# Reading a minibinder interface through its mutations

Let's begin with the surface our binder covers: a set of β-strands with exposed leucine, isoleucine, valine and tyrosine side chains, bordered by lysines. It belongs to a DDE-type integrase/transposase/recombinase from Lactobacillaceae.

Here is the target, possibly one domain of that protein: HLHDLSGVWQTDITYIQLTNHKWVYLATVLDPEKRKVLGYKIGNTRTAELATSALQMALDKHRKPLIIHSDMGSQYTSAEFNIKCQNYGLKHSYSLKGHPYDNG

And here is our starting minibinder, 90 residues long: SEEEKEEELLILDGLDYLMELFTSDRFDPKSQDREYERQLAKLFKALSNPKIREALKAMFKVLKQFKPFVGPDSPRFQEAFRVLERELLQ

Structure prediction before any mutation:
Amino acid sequence: HLHDLSGVWQTDITYIQLTNHKWVYLATVLDPEKRKVLGYKIGNTRTAELATSALQMALDKHRKPLIIHSDMGSQYTSAEFNIKCQNYGLKHSYSLKGHPYDNG
Amino acid sequence: SEEEKEEELLILDGLDYLMELFTSDRFDPKSQDREYERQLAKLFKALSNPKIREALKAMFKVLKQFKPFVGPDSPRFQEAFRVLERELLQ
């Protein structure tokens, strides 16, 4: 059931092509209820540190959620990311690889 | 190369300005605060470089999925947002 989006944040990393040979990655944390970007980090590597940095920015500025939701990318299954979730008492929810999160 | 490093730094600066526009708590919908004008001016200056323009275009497409943190209730911000959309997404 996703009728109540209160207390849930979504996090994702996307890439932005700069040239044929270079990319930057954008990690975001958003509040789907308010449709606001709460935290972000831009970098040139797709790492757990990018993900934890975006999450930390959101946590520094906003009251923590009950749940942080992500895909199953290696940055989100990493020990570094999950230890941060545990330290803040967040439950980490995953979607299936390559599928939008759309059921409750 | 030194030219590639300088260009990459300019691109990252432009991307940071765009993200600041979408995420900053400093943009009050009713504020006369000049900070968003400064961020917009930085973005428009960066648009003169074609590679920076393409990077900003890609990021703006991603960010359109979210409400700007400031903007729905600010005619000045909405106008600037529409100008950016036209310049970047055609």

The binder meets this surface with helix 1, helix 3 and a loop. Every structure and outcome we discuss is computed, and none comes from an experiment. We compare each mutant with the parent sequence, meaning the best design up to that point.

## E20A, F66D and K67R

In helix 3, F66 rests on target L30 and V37, while K67 has no lasting partner. In helix 1, E20 grazes target Y40. This mutant is predicted to be strongly deleterious. No reliable binding arrangement emerges, plausibly because aspartate brings a charge to a hydrophobic patch.

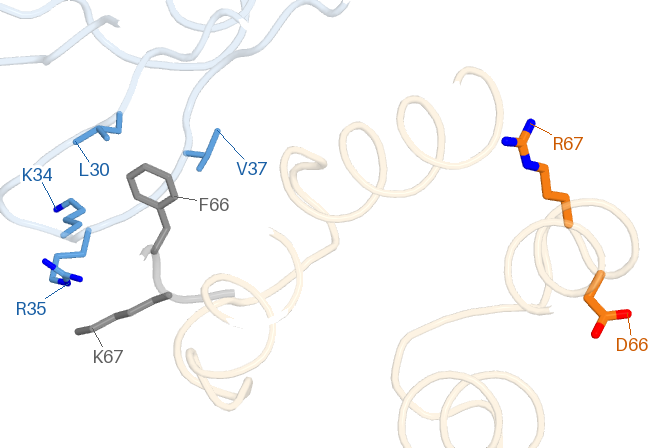
F66D and K67R on the parent's pose near target L30, K34, R35 and V37, with old side chains gray, new ones orange and target residues blue. The close-ups each come from a single predicted structure, whose polar contacts are dashed; a bond that most other predictions lack is treated as absent in the text.

## M19Q, A55G and F66W

M19 lies against target L26 and Y40, A55 against target L18, and F66 against target L30 and V37. We expect a much weaker binder. Its placement is uncertain, so we can only suspect glutamine's polarity, glycine's tendency to loosen helices, or tryptophan's bulk.

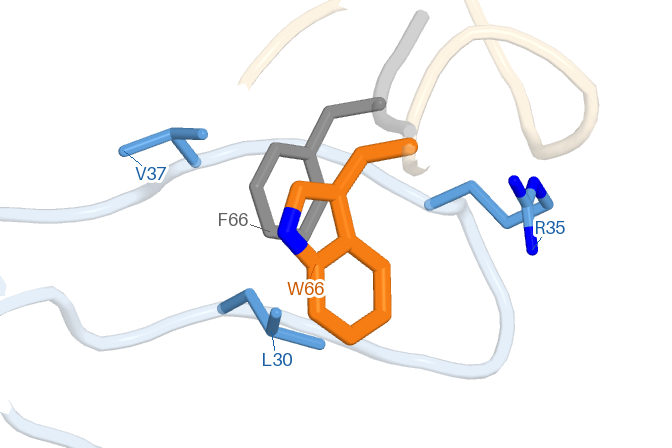
F66W on the parent's pose, beside target L30, R35 and V37.

## E8L, D16E and A55L

E8 forms a salt bridge with target K22, D16 brushes target Y40 and I42, and A55 meets target L18. The combination is predicted to be deleterious. It yields no trustworthy complex; removing the salt bridge or crowding alanine's small space could contribute.

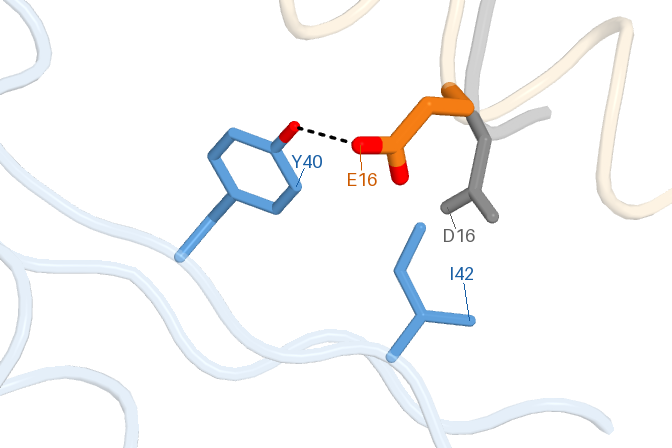
D16E beside target Y40 and I42.

## L15R, Q65E and F66L

L15 touches target I42, F66 covers target L30 and V37, and Q65 has no consistent contact. The prediction is strongly deleterious, with no dependable placement. Arginine may suit the hydrophobic surface poorly, and leucine may fill less space than the ring.

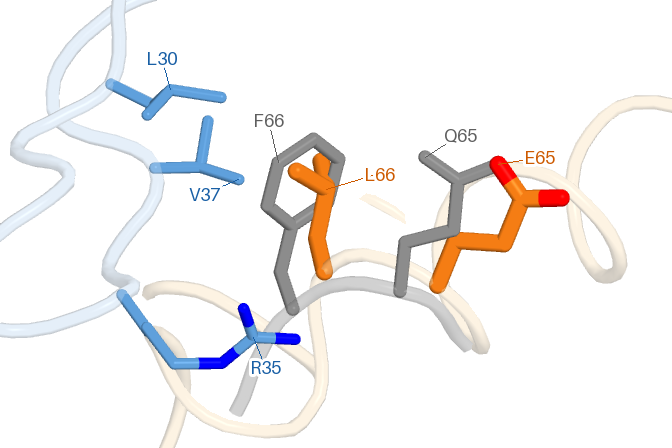
F66L and Q65E on the parent's pose, near target L30, R35 and V37.

## F22L, S31E and F69Y

Neither F22 in helix 1 nor S31 in a loop steadily touches the target, while loop residue F69 leans on target K36. This mutant is expected to be a much stronger binder, and it becomes the parent sequence.

L22 now reaches target V37, and Y69 spreads across target L30, R35, K36 and V37, while E31 stays unengaged. Further away, binder E4 hydrogen-bonds to target N20, and E7 meets target L18. Leucine may fit better, and tyrosine's polar-tipped ring may suit a mixed hydrophobic and charged edge, but we cannot separate their contributions.

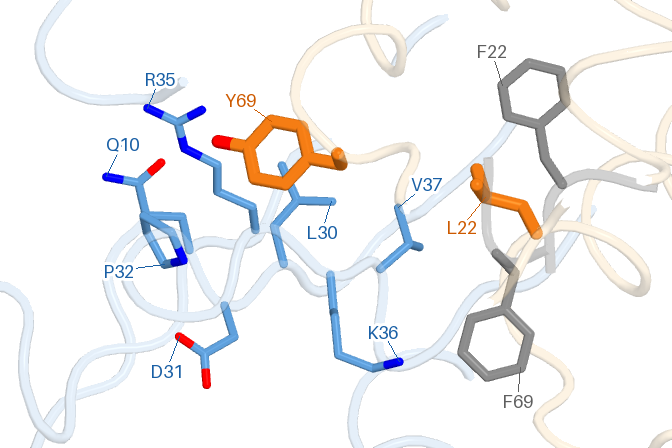
F69Y and F22L near target L30, R35, K36 and V37, with the old binder laid onto the new pose.

## E7F, L15I and M59N

E7 touches target L18 and hydrogen-bonds to target T19. L15 sits on target L26 and I42, and M59, in helix 3, on target I16. These mutations are predicted to be deleterious. F7 disengages, I15 switches to target I16, and N59 hydrogen-bonds to the backbone of target Q17. That bond apparently cannot repay the lost interactions.

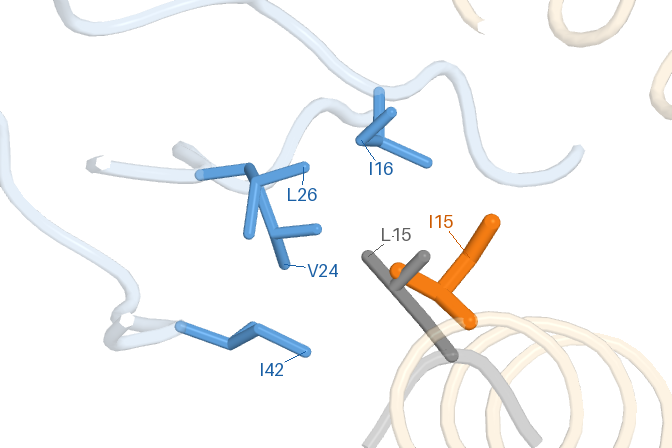
L15I among target I16, V24, L26 and I42.

## E8F, I11V and D16S

Along helix 1, E8 touches target L18 and hydrogen-bonds to target N44, I11 nestles among target I16, L18 and V24, and D16 hydrogen-bonds to target Y40. Here we expect much weaker binding. No convincing complex forms, perhaps because packing and polar contacts suffer together.

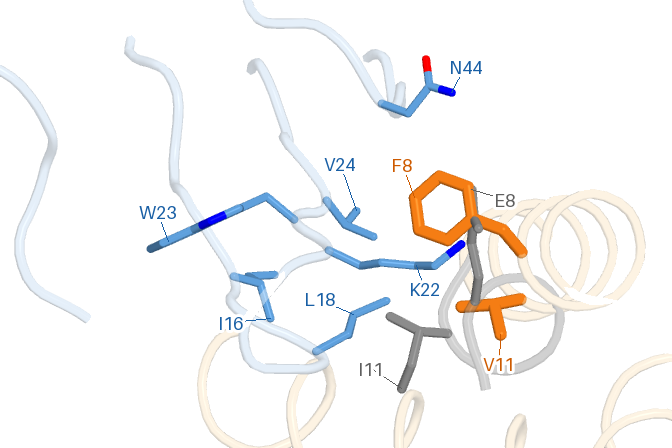
E8F and I11V near target I16, L18, V24 and N44.

## L12G, L22I and V62A

L12, L22 and helix 3's V62 contact target V24, V37 and I16, respectively. The set is predicted to be strongly deleterious. A62 still reaches target I16, but G12 and I22 lose their hold, and binder E4 and E7 lose contacts too. Glycine may destabilize helix 1, and isoleucine's branching may fit poorly.

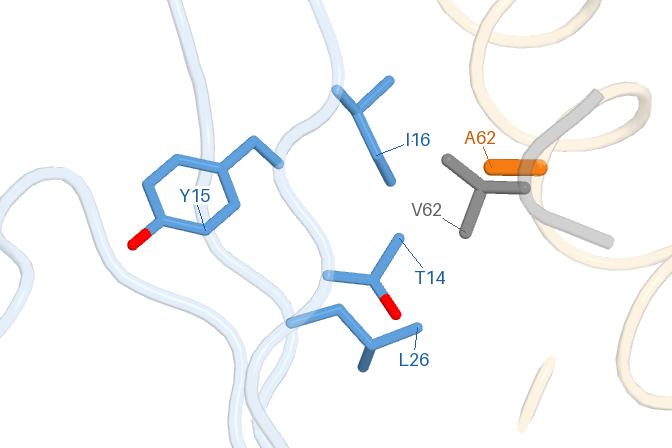
V62A beside target T14, Y15, I16 and L26.

## E20M, V62Y and Y69I

E20 skims target Y40, V62 meets target I16, and Y69 spans target L30 and R35 through V37. A much weaker binder is expected. The binder shifts: Y62 meets target T14 and L26, I69 meets target K34 through K36, and M20 remains marginal. Binder D25 gains a salt bridge to target K36, but E4 and E7 lose contacts. The altered side-chain sizes may unseat helix 1.

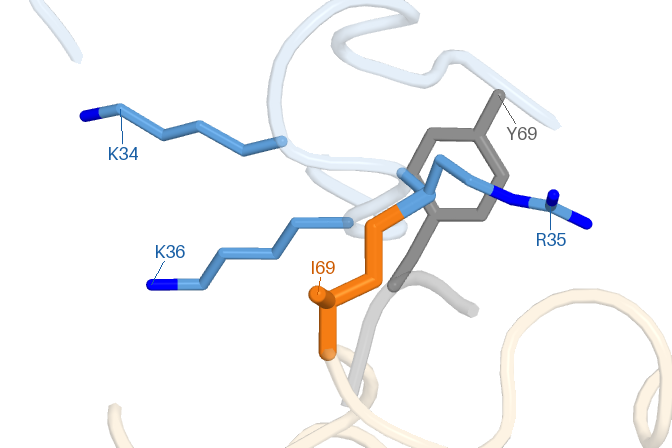
Y69I near target K34, R35 and K36, with the old binder laid onto the new pose.

## E8K, I11F and L22Q

E8 contacts target L18 and N44, I11 contacts target I16, L18 and V24, and L22 contacts target V37. This mutant is predicted to be strongly deleterious. We cannot place it reliably, though an oversized ring at 11 and a polar group at 22 are reasonable suspects.

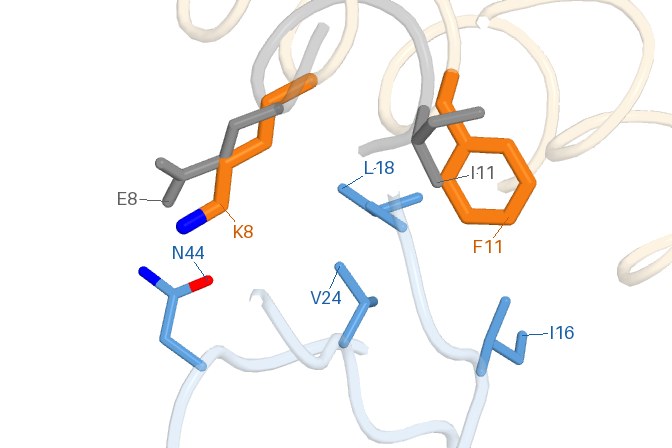
I11F and E8K near target I16, L18, V24 and N44.

## L12A, E20L and M59F

L12 rests on target V24, E20 grazes target Y40, and M59 lies against target I16. Predicted binding is much weaker. F59 reaches target I16 and L26, yet A12 and L20 have no stable partners, and binder E4 and E7 lose contacts. A local gain may come at the expense of helix 1's fit.

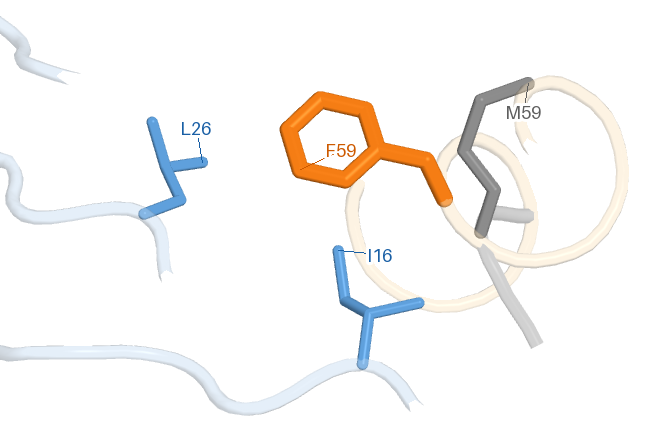
M59F beside target I16 and L26.

## I11Y, D16F and T23M

I11 sits among target I16, L18 and V24, D16 hydrogen-bonds to target Y40, and T23, further along helix 1, touches target V37 and Y40. The changes are predicted to be strongly deleterious. M23 spreads over target V37 through Y40 and M57, but Y11 keeps only target L18, and F16 meets target Y40 and I42 without hydrogen bonding. Binder E4 and E7 also lose contacts, suggesting that added bulk disturbs the helix's seating.

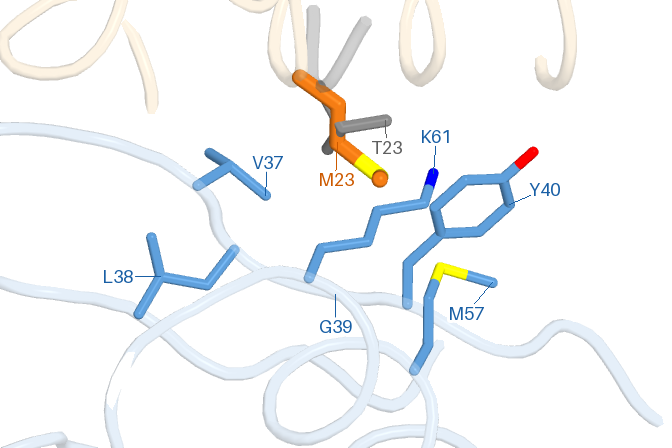
T23M near target V37, L38, G39, Y40 and M57.

## I11F, Y69I and D73N

I11 engages target I16, L18 and V24, Y69 covers target L30 and R35 through V37, and loop residue D73 has no regular partner. We expect a much weaker binder. F11 retains only target L18, I69 merely brushes target K36, and N73 stays free. Shape seems to matter here beyond hydrophobicity alone.

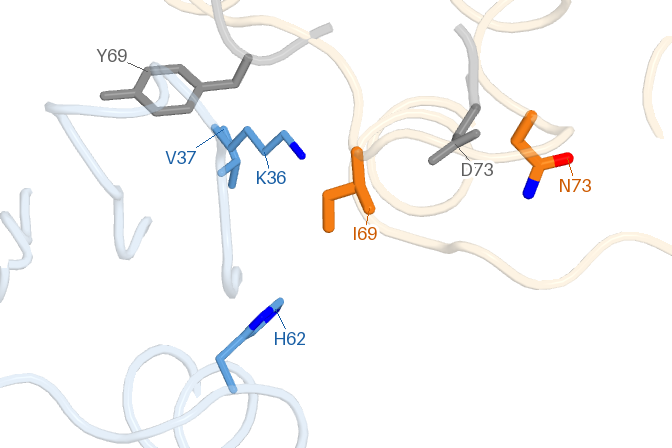
Y69I and D73N near target K36, V37 and H62, with the old binder laid onto the new pose.

## E8R, L12K and T23V

E8 contacts target L18 and N44, L12 touches target V24, and T23 meets target V37 and Y40. This combination is predicted to be beneficial, and it becomes the parent sequence.

R8 keeps target L18, K12 lies against target I42, V23 keeps threonine's partners, and binder E20 gains a hydrogen bond to target Y40. Valine swaps threonine's hydroxyl for a methyl, which may suit that hydrophobic spot. Yet R8 approaches the like charge of target K22, and I11 loses target V24, so not every mutation necessarily helps.

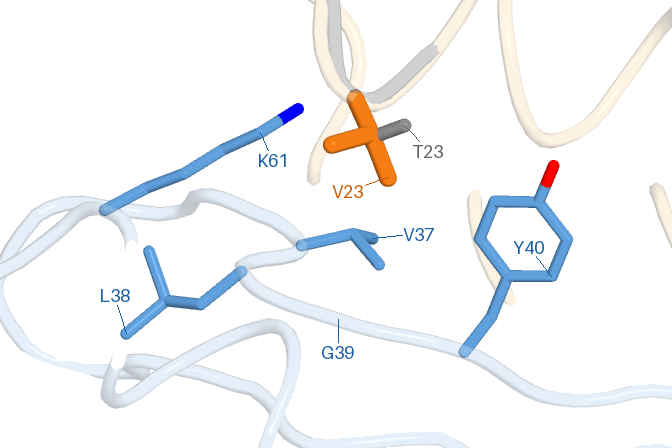
T23V near target V37, L38, G39 and Y40.

## E54R, A58E and M59I

In helix 3, E54 has no persistent contact, A58 skims target I16 and Q17, and M59 presses on target I16. The mutant is expected to be a weaker binder. R54 and E58 add no contacts, I59 scarcely reaches target I16, and binder E7, I11 and L15 each lose some packing. Isoleucine may lack methionine's reach and flexibility.

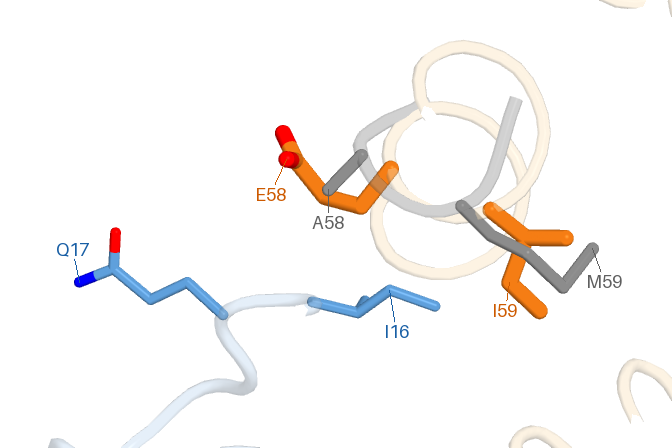
M59I and A58E beside target I16 and Q17.

## M19L, Q65N and Y69T

M19 rests on target L26 and Y40, Q65 grazes target T14, and Y69 covers target L30, P32 and R35 through V37. These mutations are predicted to be strongly deleterious. No credible bound arrangement emerges; threonine probably cannot cover tyrosine's footprint, and leucine may also fit poorly.

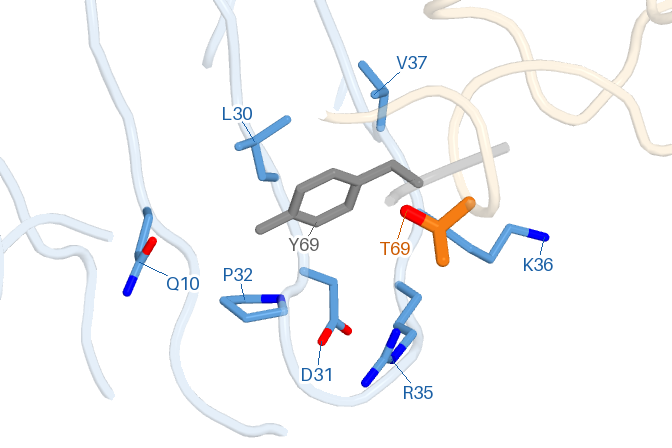
Y69T on the parent's pose, near target L30, P32, R35, K36 and V37.

## F22L, S31E, F69Y, E8R, L12K and T23V together

Our best design carries these six mutations and is expected to be a much stronger binder than the start, with a confidently predicted interface.

Here is its sequence: SEEEKEERLLIKDGLDYLMELLVSDRFDPKEQDREYERQLAKLFKALSNPKIREALKAMFKVLKQFKPYVGPDSPRFQEAFRVLERELLQ

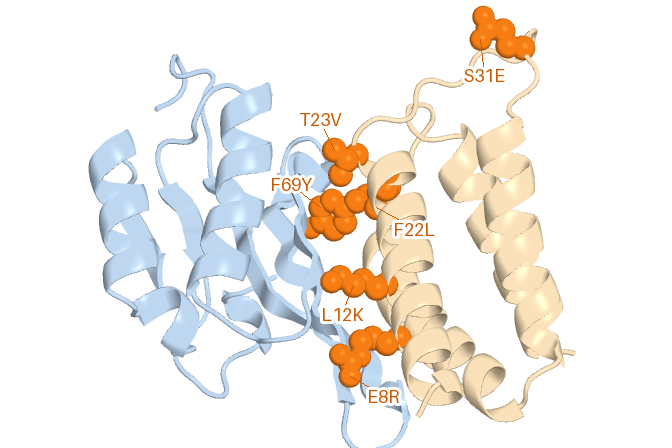
The final complex, with the target pale blue, the binder pale orange and the mutated side chains as orange spheres.

So what does this target want? Because the mutations come in groups, each positional preference is an inference. The predictions favor a hydrophobic stripe of moderately sized side chains on helix 1: I11, L15, M19, L22 and V23, covering target I16, L18, L26, I42, Y40 and V37. Alongside, they favor flexible M59 and compact V62 against target I16, and aromatic F66 and Y69 over target L30 and V37.

Around that core, they favor polar partners: binder E4 and E7 for target N20 and T19, binder D16 and E20 for target Y40, and binder D73 for target K36. Long, positively charged side chains are accommodated at binder positions 8 and 12.

The predictions disfavor binders with charged or polar groups in the core, rings at position 11, very small residues at 12, or no ring at 66 or 69. Above all, they favor keeping helix 1 seated along its length over gaining extra contact at any one spot.